Side-chain replacements in a minibinder against ribosomal protein bS6m

The target was small ribosomal subunit protein bS6m.

Target sequence: MPRYELALILKAMQRPETAAALRRTVETLMERGAVVRNLENLGERLLPYKMSKHNQRHTRGSYFLVDFYAAPSILNELLDHLHRDVDVVRPTVLKKEEQVSTSICCGAPLFPVNTQA

Starting binder sequence: EEEEEEFDEITFETMAESAKNYYKGFKKALGGESGELTDEEYEEAKEMARKAYEKYKKRKKKQ

Predicted complex (target, then binder):
Amino acid sequence: MPRYELALILKAMQRPETAAALRRTVETLMERGAVVRNLENLGERLLPYKMSKHNQRHTRGSYFLVDFYAAPSILNELLDHLHRDVDVVRPTVLKKEEQVSTSICCGAPLFPVNTQA
Amino acid sequence: EEEEEEFDEITFETMAESAKNYYKGFKKALGGESGELTDEEYEEAKEMARKAYEKYKKRKKKQ
């Protein structure tokens, strides 16, 4: 299974609402066959720029990282679900790959082909 | 066609591990605690995994 990282920016909410949003997210991952490795809280902080989502401007958000393995086929459904969640300001998925030892002279120009969707 | 080159399917044990990882990370994230889950947290994680596993199996069979 490919390895991904979900960067989840939730709107600033009370702890119960934040917990519910995280639970929904993780349940969605598990139901689609993803294997959750880790959840990290990066803290509440100012957003790097104003983000309009769900017809609101958000200036602060709670940042979480979820490390997981999943089949690529579930990513579209996952992101679609998260984009519809009113508590999620921005979901972002990055493919994580232990690809490169980056030998100084012979590094393969093999970069992830993220243009194939 | 494209059965994915991954292993056959996710087991309940694997899904329970996912739920456990969630609870550990969540406990640290909101409570600032690191460490083993309590018996109650383990039971909650197993229940979460049971529900997710049931749904996973249903989705898998429909595909």

Nothing was measured experimentally; all structures and binding outcomes are computational predictions.

The first round changed binder isoleucine 10 to valine, alanine 19 to leucine, glycine 25 to glutamate and alanine 52 to arginine. Ile10 had touched target Met1 and Gly33, and Ala52 target Met30. Together the replacements were a large setback for predicted binding, so the starting design remained the parent sequence, the best so far. No reliable complex emerged; arginine may have been too bulky beside target Met30.

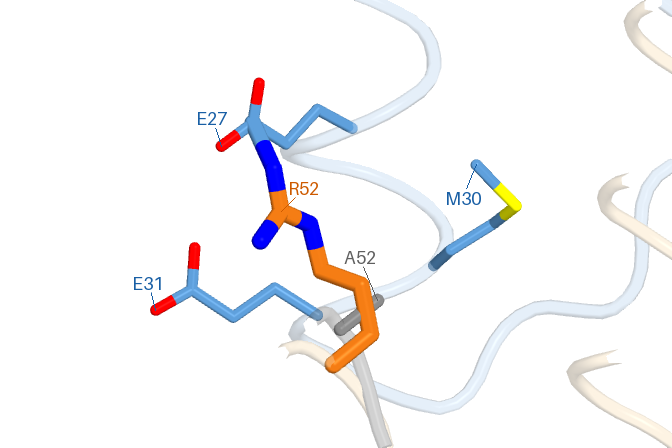
Alanine 52 to arginine, with the old side chain gray, the new one orange, and target Glu27, Met30 and Glu31 blue. Each close-up shows one of several predicted models, with close polar atoms joined by dashes; the discussion ignores those that don't recur across predictions.

Round two changed phenylalanine 7 to methionine, serine 18 to methionine, lysine 55 to glutamate and arginine 59 to phenylalanine. Ser18 had hydrogen-bonded to the target's Val36 backbone, while Lys55 and Arg59 paired with target Glu31 and Glu77. The set was predicted to underperform the parent sequence badly. No dependable placement was found, perhaps reflecting crowding at position 18 and lost charge pairing.

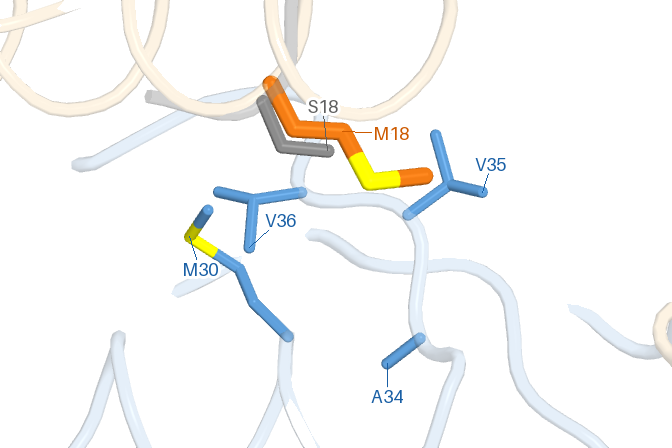
Serine 18 to methionine, overlaid on the earlier pose, near target Met30 and Val36.

Round three changed glutamate 4 to tryptophan, isoleucine 10 to serine and threonine 14 to aspartate. Thr14, in the first helix, had rested on target Val35. The variant's modelled binding was judged worse. Ser10 lost the isoleucine's contacts, and Asp14 set a charge against nonpolar Val35, both plausible costs.

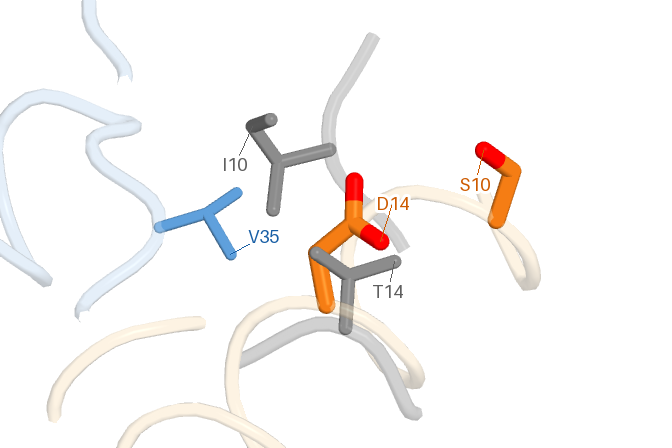
Isoleucine 10 to serine and threonine 14 to aspartate near target Val35, with the old binder superimposed.

Round four changed glutamate 6 to proline, phenylalanine 7 to glutamate and tyrosine 23 to leucine. Phe7 had touched target Met1, and Tyr23 had hydrogen-bonded to target Arg23. With these in place, predicted binding stayed about level, and they were not kept. Binder Glu44 formed a salt bridge with that arginine, possibly offsetting the lost hydrogen bond.

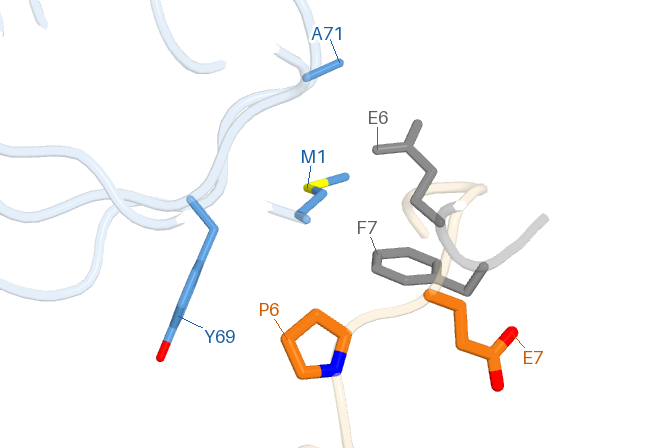
Phenylalanine 7 to glutamate and glutamate 6 to proline near target Met1, Tyr69 and Ala71.

Round five changed glutamate 4 to aspartate and alanine 29 to serine. Ala29 had hydrogen-bonded to target Asn41. The pair was roughly neutral for computed binding and was set aside. Serine preserved the bond, which used the binder's backbone.

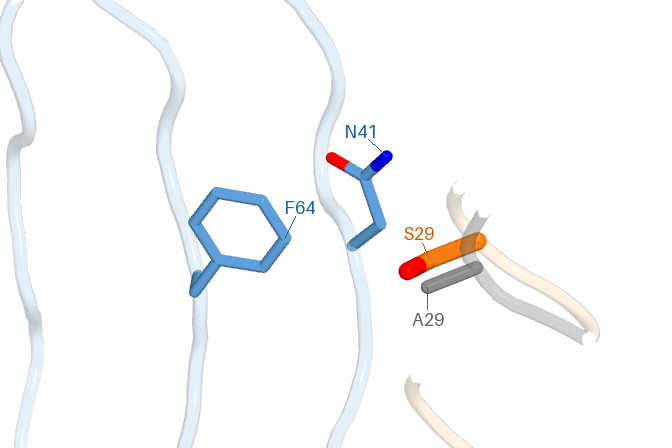
Alanine 29 to serine beside target Asn41 and Phe64.

Round six changed methionine 15 to serine and lysine 55 to glycine, at positions touching target Met30 and Glu31 respectively. The variant approximately matched the parent sequence in predicted binding and was not adopted. Both contacts nearly vanished, suggesting that neither was essential.

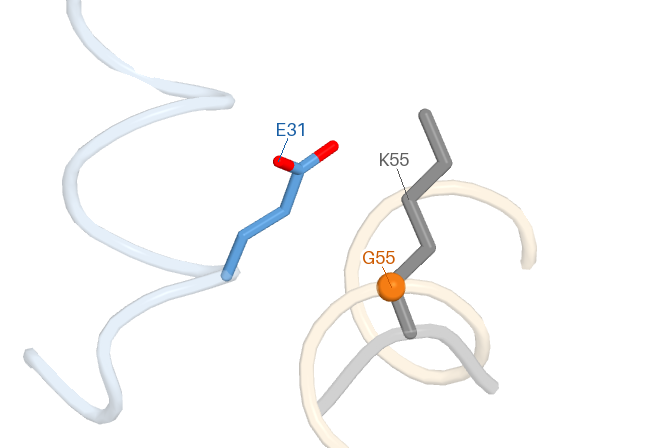
Lysine 55 to glycine opposite target Glu31.

Round seven changed serine 18 to isoleucine, alanine 29 to arginine and leucine 30 to glycine. Leu30 had lain against target Arg15 and Ala19. Predicted binding was judged far worse, with no trustworthy complex. Isoleucine lacks serine's hydroxyl and glycine lacks leucine's packing surface, so either loss could have contributed.

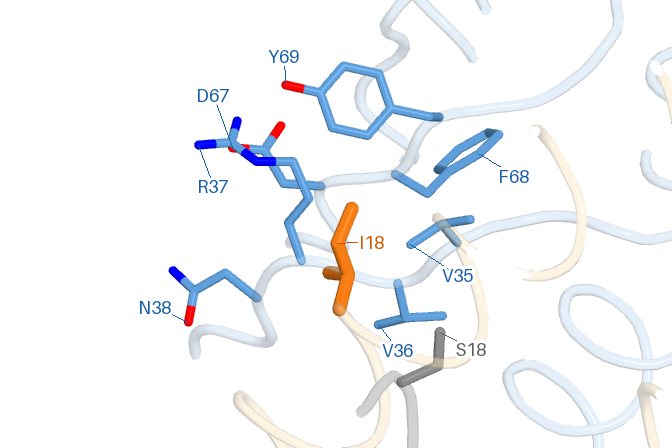
Serine 18 to isoleucine, overlaid on the earlier pose, near target Val35, Val36 and Arg37.

Round eight changed phenylalanine 7 to valine, asparagine 21 to aspartate, leucine 30 to glutamate and methionine 48 to arginine. Asn21 had bonded to the target's Val36 backbone, and Met48 had covered target Arg23, Val26 and Glu27. With these replacements, predicted binding fell. Asp21, Glu30 and Arg48 formed salt bridges with target Arg37, Arg23 and Glu27 respectively. These apparently could not repay the lost packing and hydrogen bonds, or the like-charge approach of Arg48 to target Arg23.

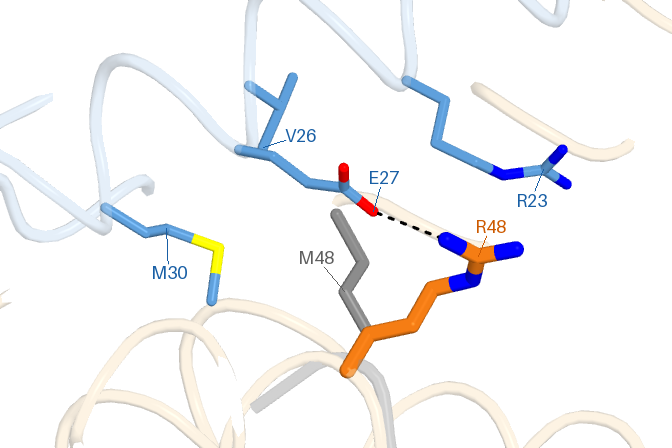
Methionine 48 to arginine among target Arg23, Val26 and Glu27.

Round nine changed isoleucine 10 to leucine, tyrosine 22 to asparagine and glycine 35 to tyrosine. Tyr22 had nestled among target Leu22, Arg23, Val26 and Leu39. The combination was a severe setback for computed binding and gave no reliable pose. Small, polar asparagine probably could not cover this largely hydrophobic patch.

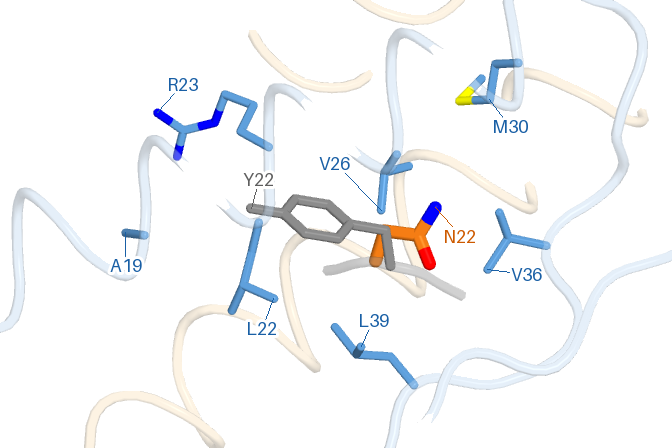
Tyrosine 22 to asparagine among target Leu22, Arg23, Val26 and Leu39.

Round ten changed glutamate 1 to asparagine, glutamate 3 to phenylalanine and phenylalanine 26 to leucine. Only Phe26 had made steady contact, with target Ala19 and Leu22. The set was predicted to outperform the parent sequence and took its place. Leu26 touched target Ala19 and Leu39, while binder Tyr22 gained a hydrogen bond to the target's Ala19 backbone. Leucine may have fitted more closely, although its effect was not isolated.

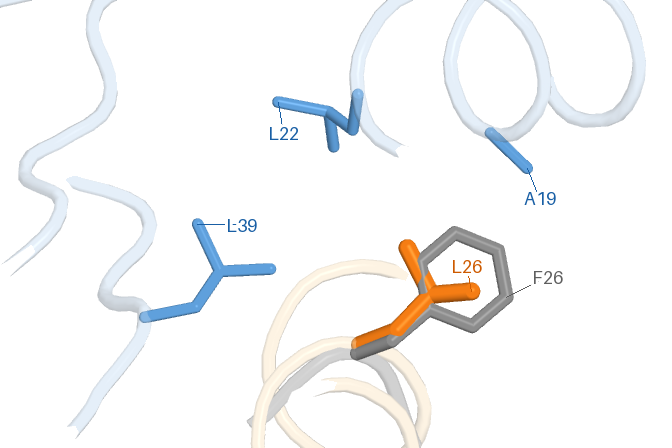
Phenylalanine 26 to leucine beside target Ala19, Leu22 and Leu39.

Round eleven changed glutamate 4 to phenylalanine, phenylalanine 7 to tyrosine, glycine 31 to leucine and lysine 58 to glutamate. Phe7 had rested on target Met1, and Gly31 had grazed target Arg15. Modelled binding was judged better, and all four were carried forward. Tyr7 also reached target Val35, and Leu31 lay against Arg15. The added packing may have outweighed hydrogen bonds lost by binder Asn21 and Tyr22.

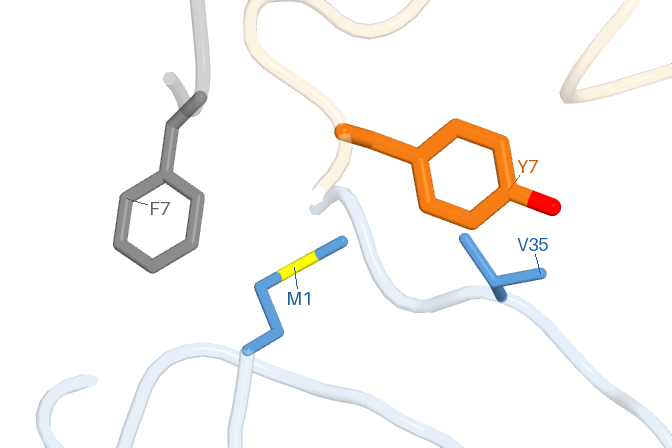
Phenylalanine 7 to tyrosine near target Met1 and Val35, with the old binder superimposed.

Round twelve changed phenylalanine 4 to asparagine, tyrosine 22 to glutamine and alanine 29 to serine. Phe4 had lacked a steady partner, whereas Tyr22 had filled the hydrophobic patch. With these in place, predicted binding fell sharply. Gln22 missed target Leu22 and Leu39. Since Ser29 had been tolerated earlier, losing the tyrosine ring seemed the likeliest cause.

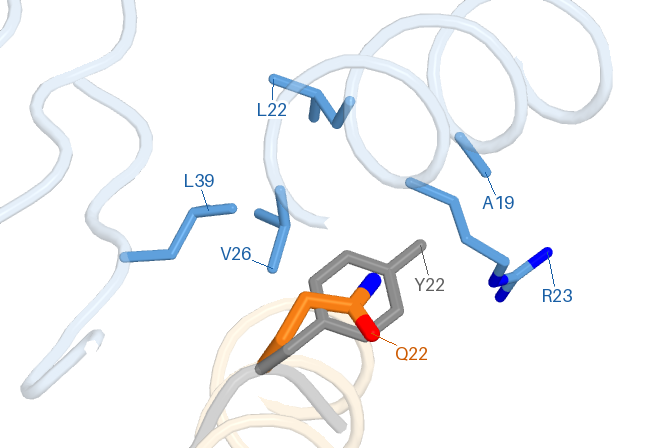
Tyrosine 22 to glutamine among target Leu22, Arg23, Val26 and Leu39.

Round thirteen changed phenylalanine 3 to tryptophan, asparagine 21 to methionine, tyrosine 22 to alanine and leucine 30 to phenylalanine. Leu30 had touched target Arg15, Ala19 and Phe64. The replacements were a setback for predicted binding. Phe30 additionally reached target Thr18 and Leu22, perhaps partly compensating for the loss of Asn21's hydrogen bond and Tyr22's packing.

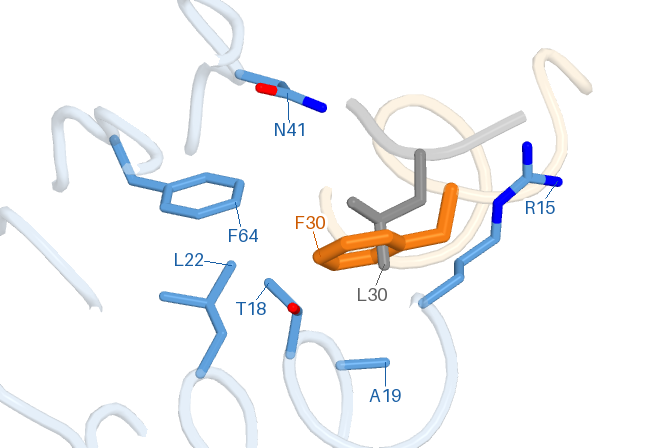
Leucine 30 to phenylalanine near target Arg15, Thr18, Leu22 and Phe64.

Round fourteen changed glutamate 6 to glutamine, leucine 30 to arginine and alanine 49 to leucine. Leu30 had adjoined target Arg15, and Ala49 had brushed target Met30. The set fell far behind the parent sequence in computed binding, without a credible pose. Repulsion between the arginines or crowding at position 49 could have been responsible.

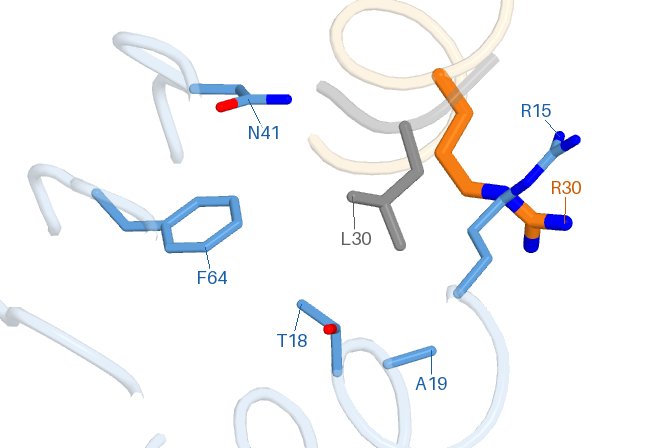
Leucine 30 to arginine near target Arg15, Ala19 and Phe64.

Round fifteen changed alanine 52 to asparagine and tyrosine 56 to asparagine in the second helix, where they had covered target Met30 through Gly33. Predicted binding was judged much worse. Both asparagines engaged target Glu31, while binder positions 15, 18 and 52 all lost target Met30, suggesting that the packing around this methionine had come apart.

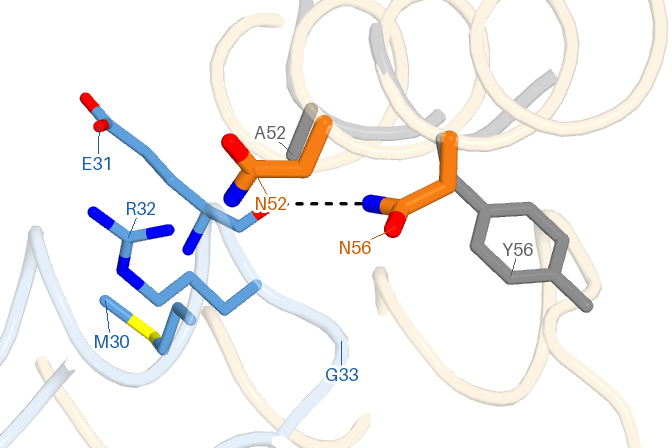
Alanine 52 and tyrosine 56 to asparagine near target Met30 through Gly33, with the old binder superimposed.

Round sixteen changed glutamate 6 to aspartate and lysine 61 to alanine. Glu6 had only skimmed target Met1, and Lys61 had no lasting contact. With this pair, predicted binding rose, and the variant became the parent sequence. The contacts were unchanged and did not explain the gain.

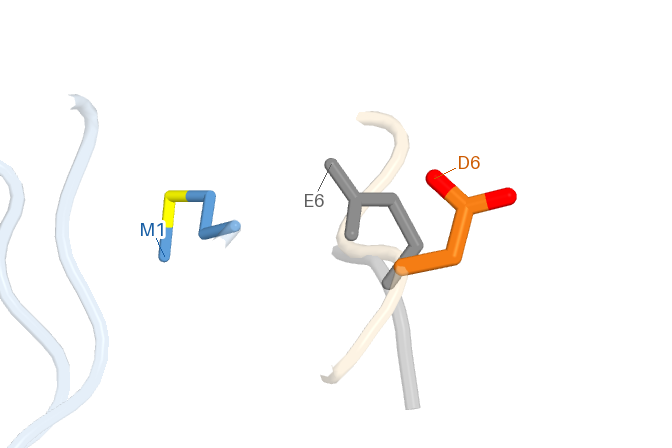
Glutamate 6 to aspartate beside target Met1.

Round seventeen changed methionine 15 to phenylalanine, asparagine 21 to tryptophan, tyrosine 23 to tryptophan and glycine 25 to isoleucine. Asn21 had hydrogen-bonded to target Val36 and Arg37, and Tyr23 to target Arg23. The replacements were a major setback for modelled binding. The Val36 and Arg23 bonds disappeared, and Ile25 met target Leu39 while binder Leu26 lost it. The extra bulk probably disturbed the seating of the helix.

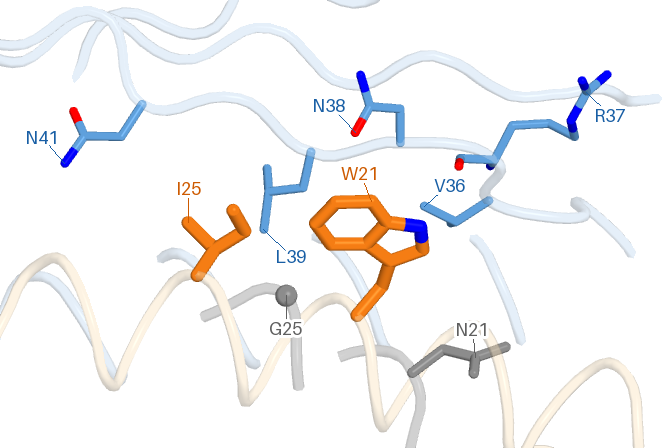
Asparagine 21 to tryptophan and glycine 25 to isoleucine along target Val36, Arg37 and Leu39.

Round eighteen changed glutamate 2 to aspartate, glutamate 5 to isoleucine, threonine 14 to lysine and leucine 30 to asparagine. The glutamates' backbones had hydrogen-bonded to target Met1, Arg3 and Tyr69. The set was predicted to underperform the parent sequence. Those bonds were lost, and Lys14 and Asn30 scarcely reached target Val35 and Arg15, so several losses probably added up.

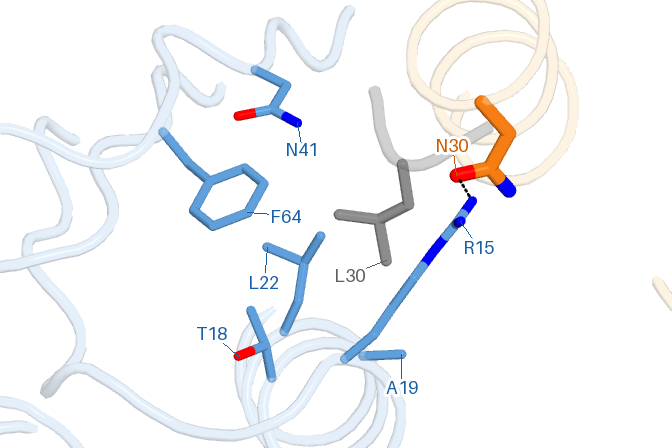
Leucine 30 to asparagine near target Arg15, Ala19 and Phe64.

The best design came from round sixteen and combined the replacements of rounds ten, eleven and sixteen. It had a confidently modelled interface and was predicted to bind far better than the start.

Final binder sequence: NEFFEDYDEITFETMAESAKNYYKGLKKALLGESGELTDEEYEEAKEMARKAYEKYKERKAKQ

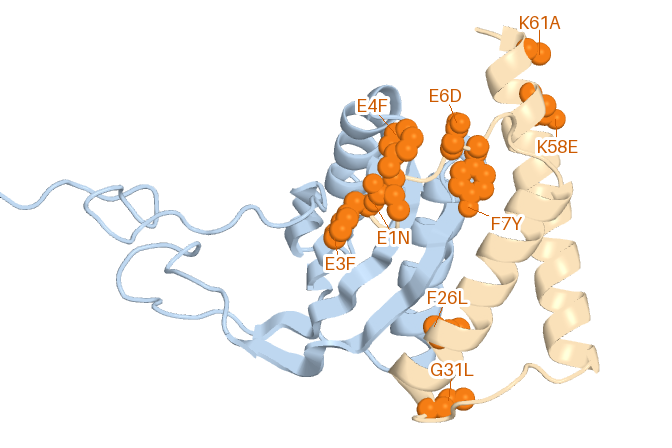
The final complex, with the target pale blue, the binder pale orange and side chains differing from the start as orange spheres.

Because replacements came in groups, preferences at single positions remain inferences. In the binder's first helix, the predictions favored small, polar Ser18 and Asn21 bonding to the target backbone at Val36 and Arg37, and aromatic Tyr22 over target Leu22, Val26 and Leu39. Leucines at binder positions 26, 30 and 31 extended this nonpolar surface toward target Ala19 and Arg15. In the second helix, they favored Met48 against target Val26, small Ala52 against target Met30, and Tyr56 over target Glu31 through Gly33. The favored amino-terminal loop carried aromatic residues at 3, 4 and 7 and, in the final model, paired its backbone with target Met1 and Arg3.

The predictions disfavored sets that removed the ring at binder position 22, enlarged 18 or 52, put bulky residues at 21, or introduced charge at 14, 30 or 48. New salt bridges were not enough to make up for lost packing and backbone hydrogen bonds.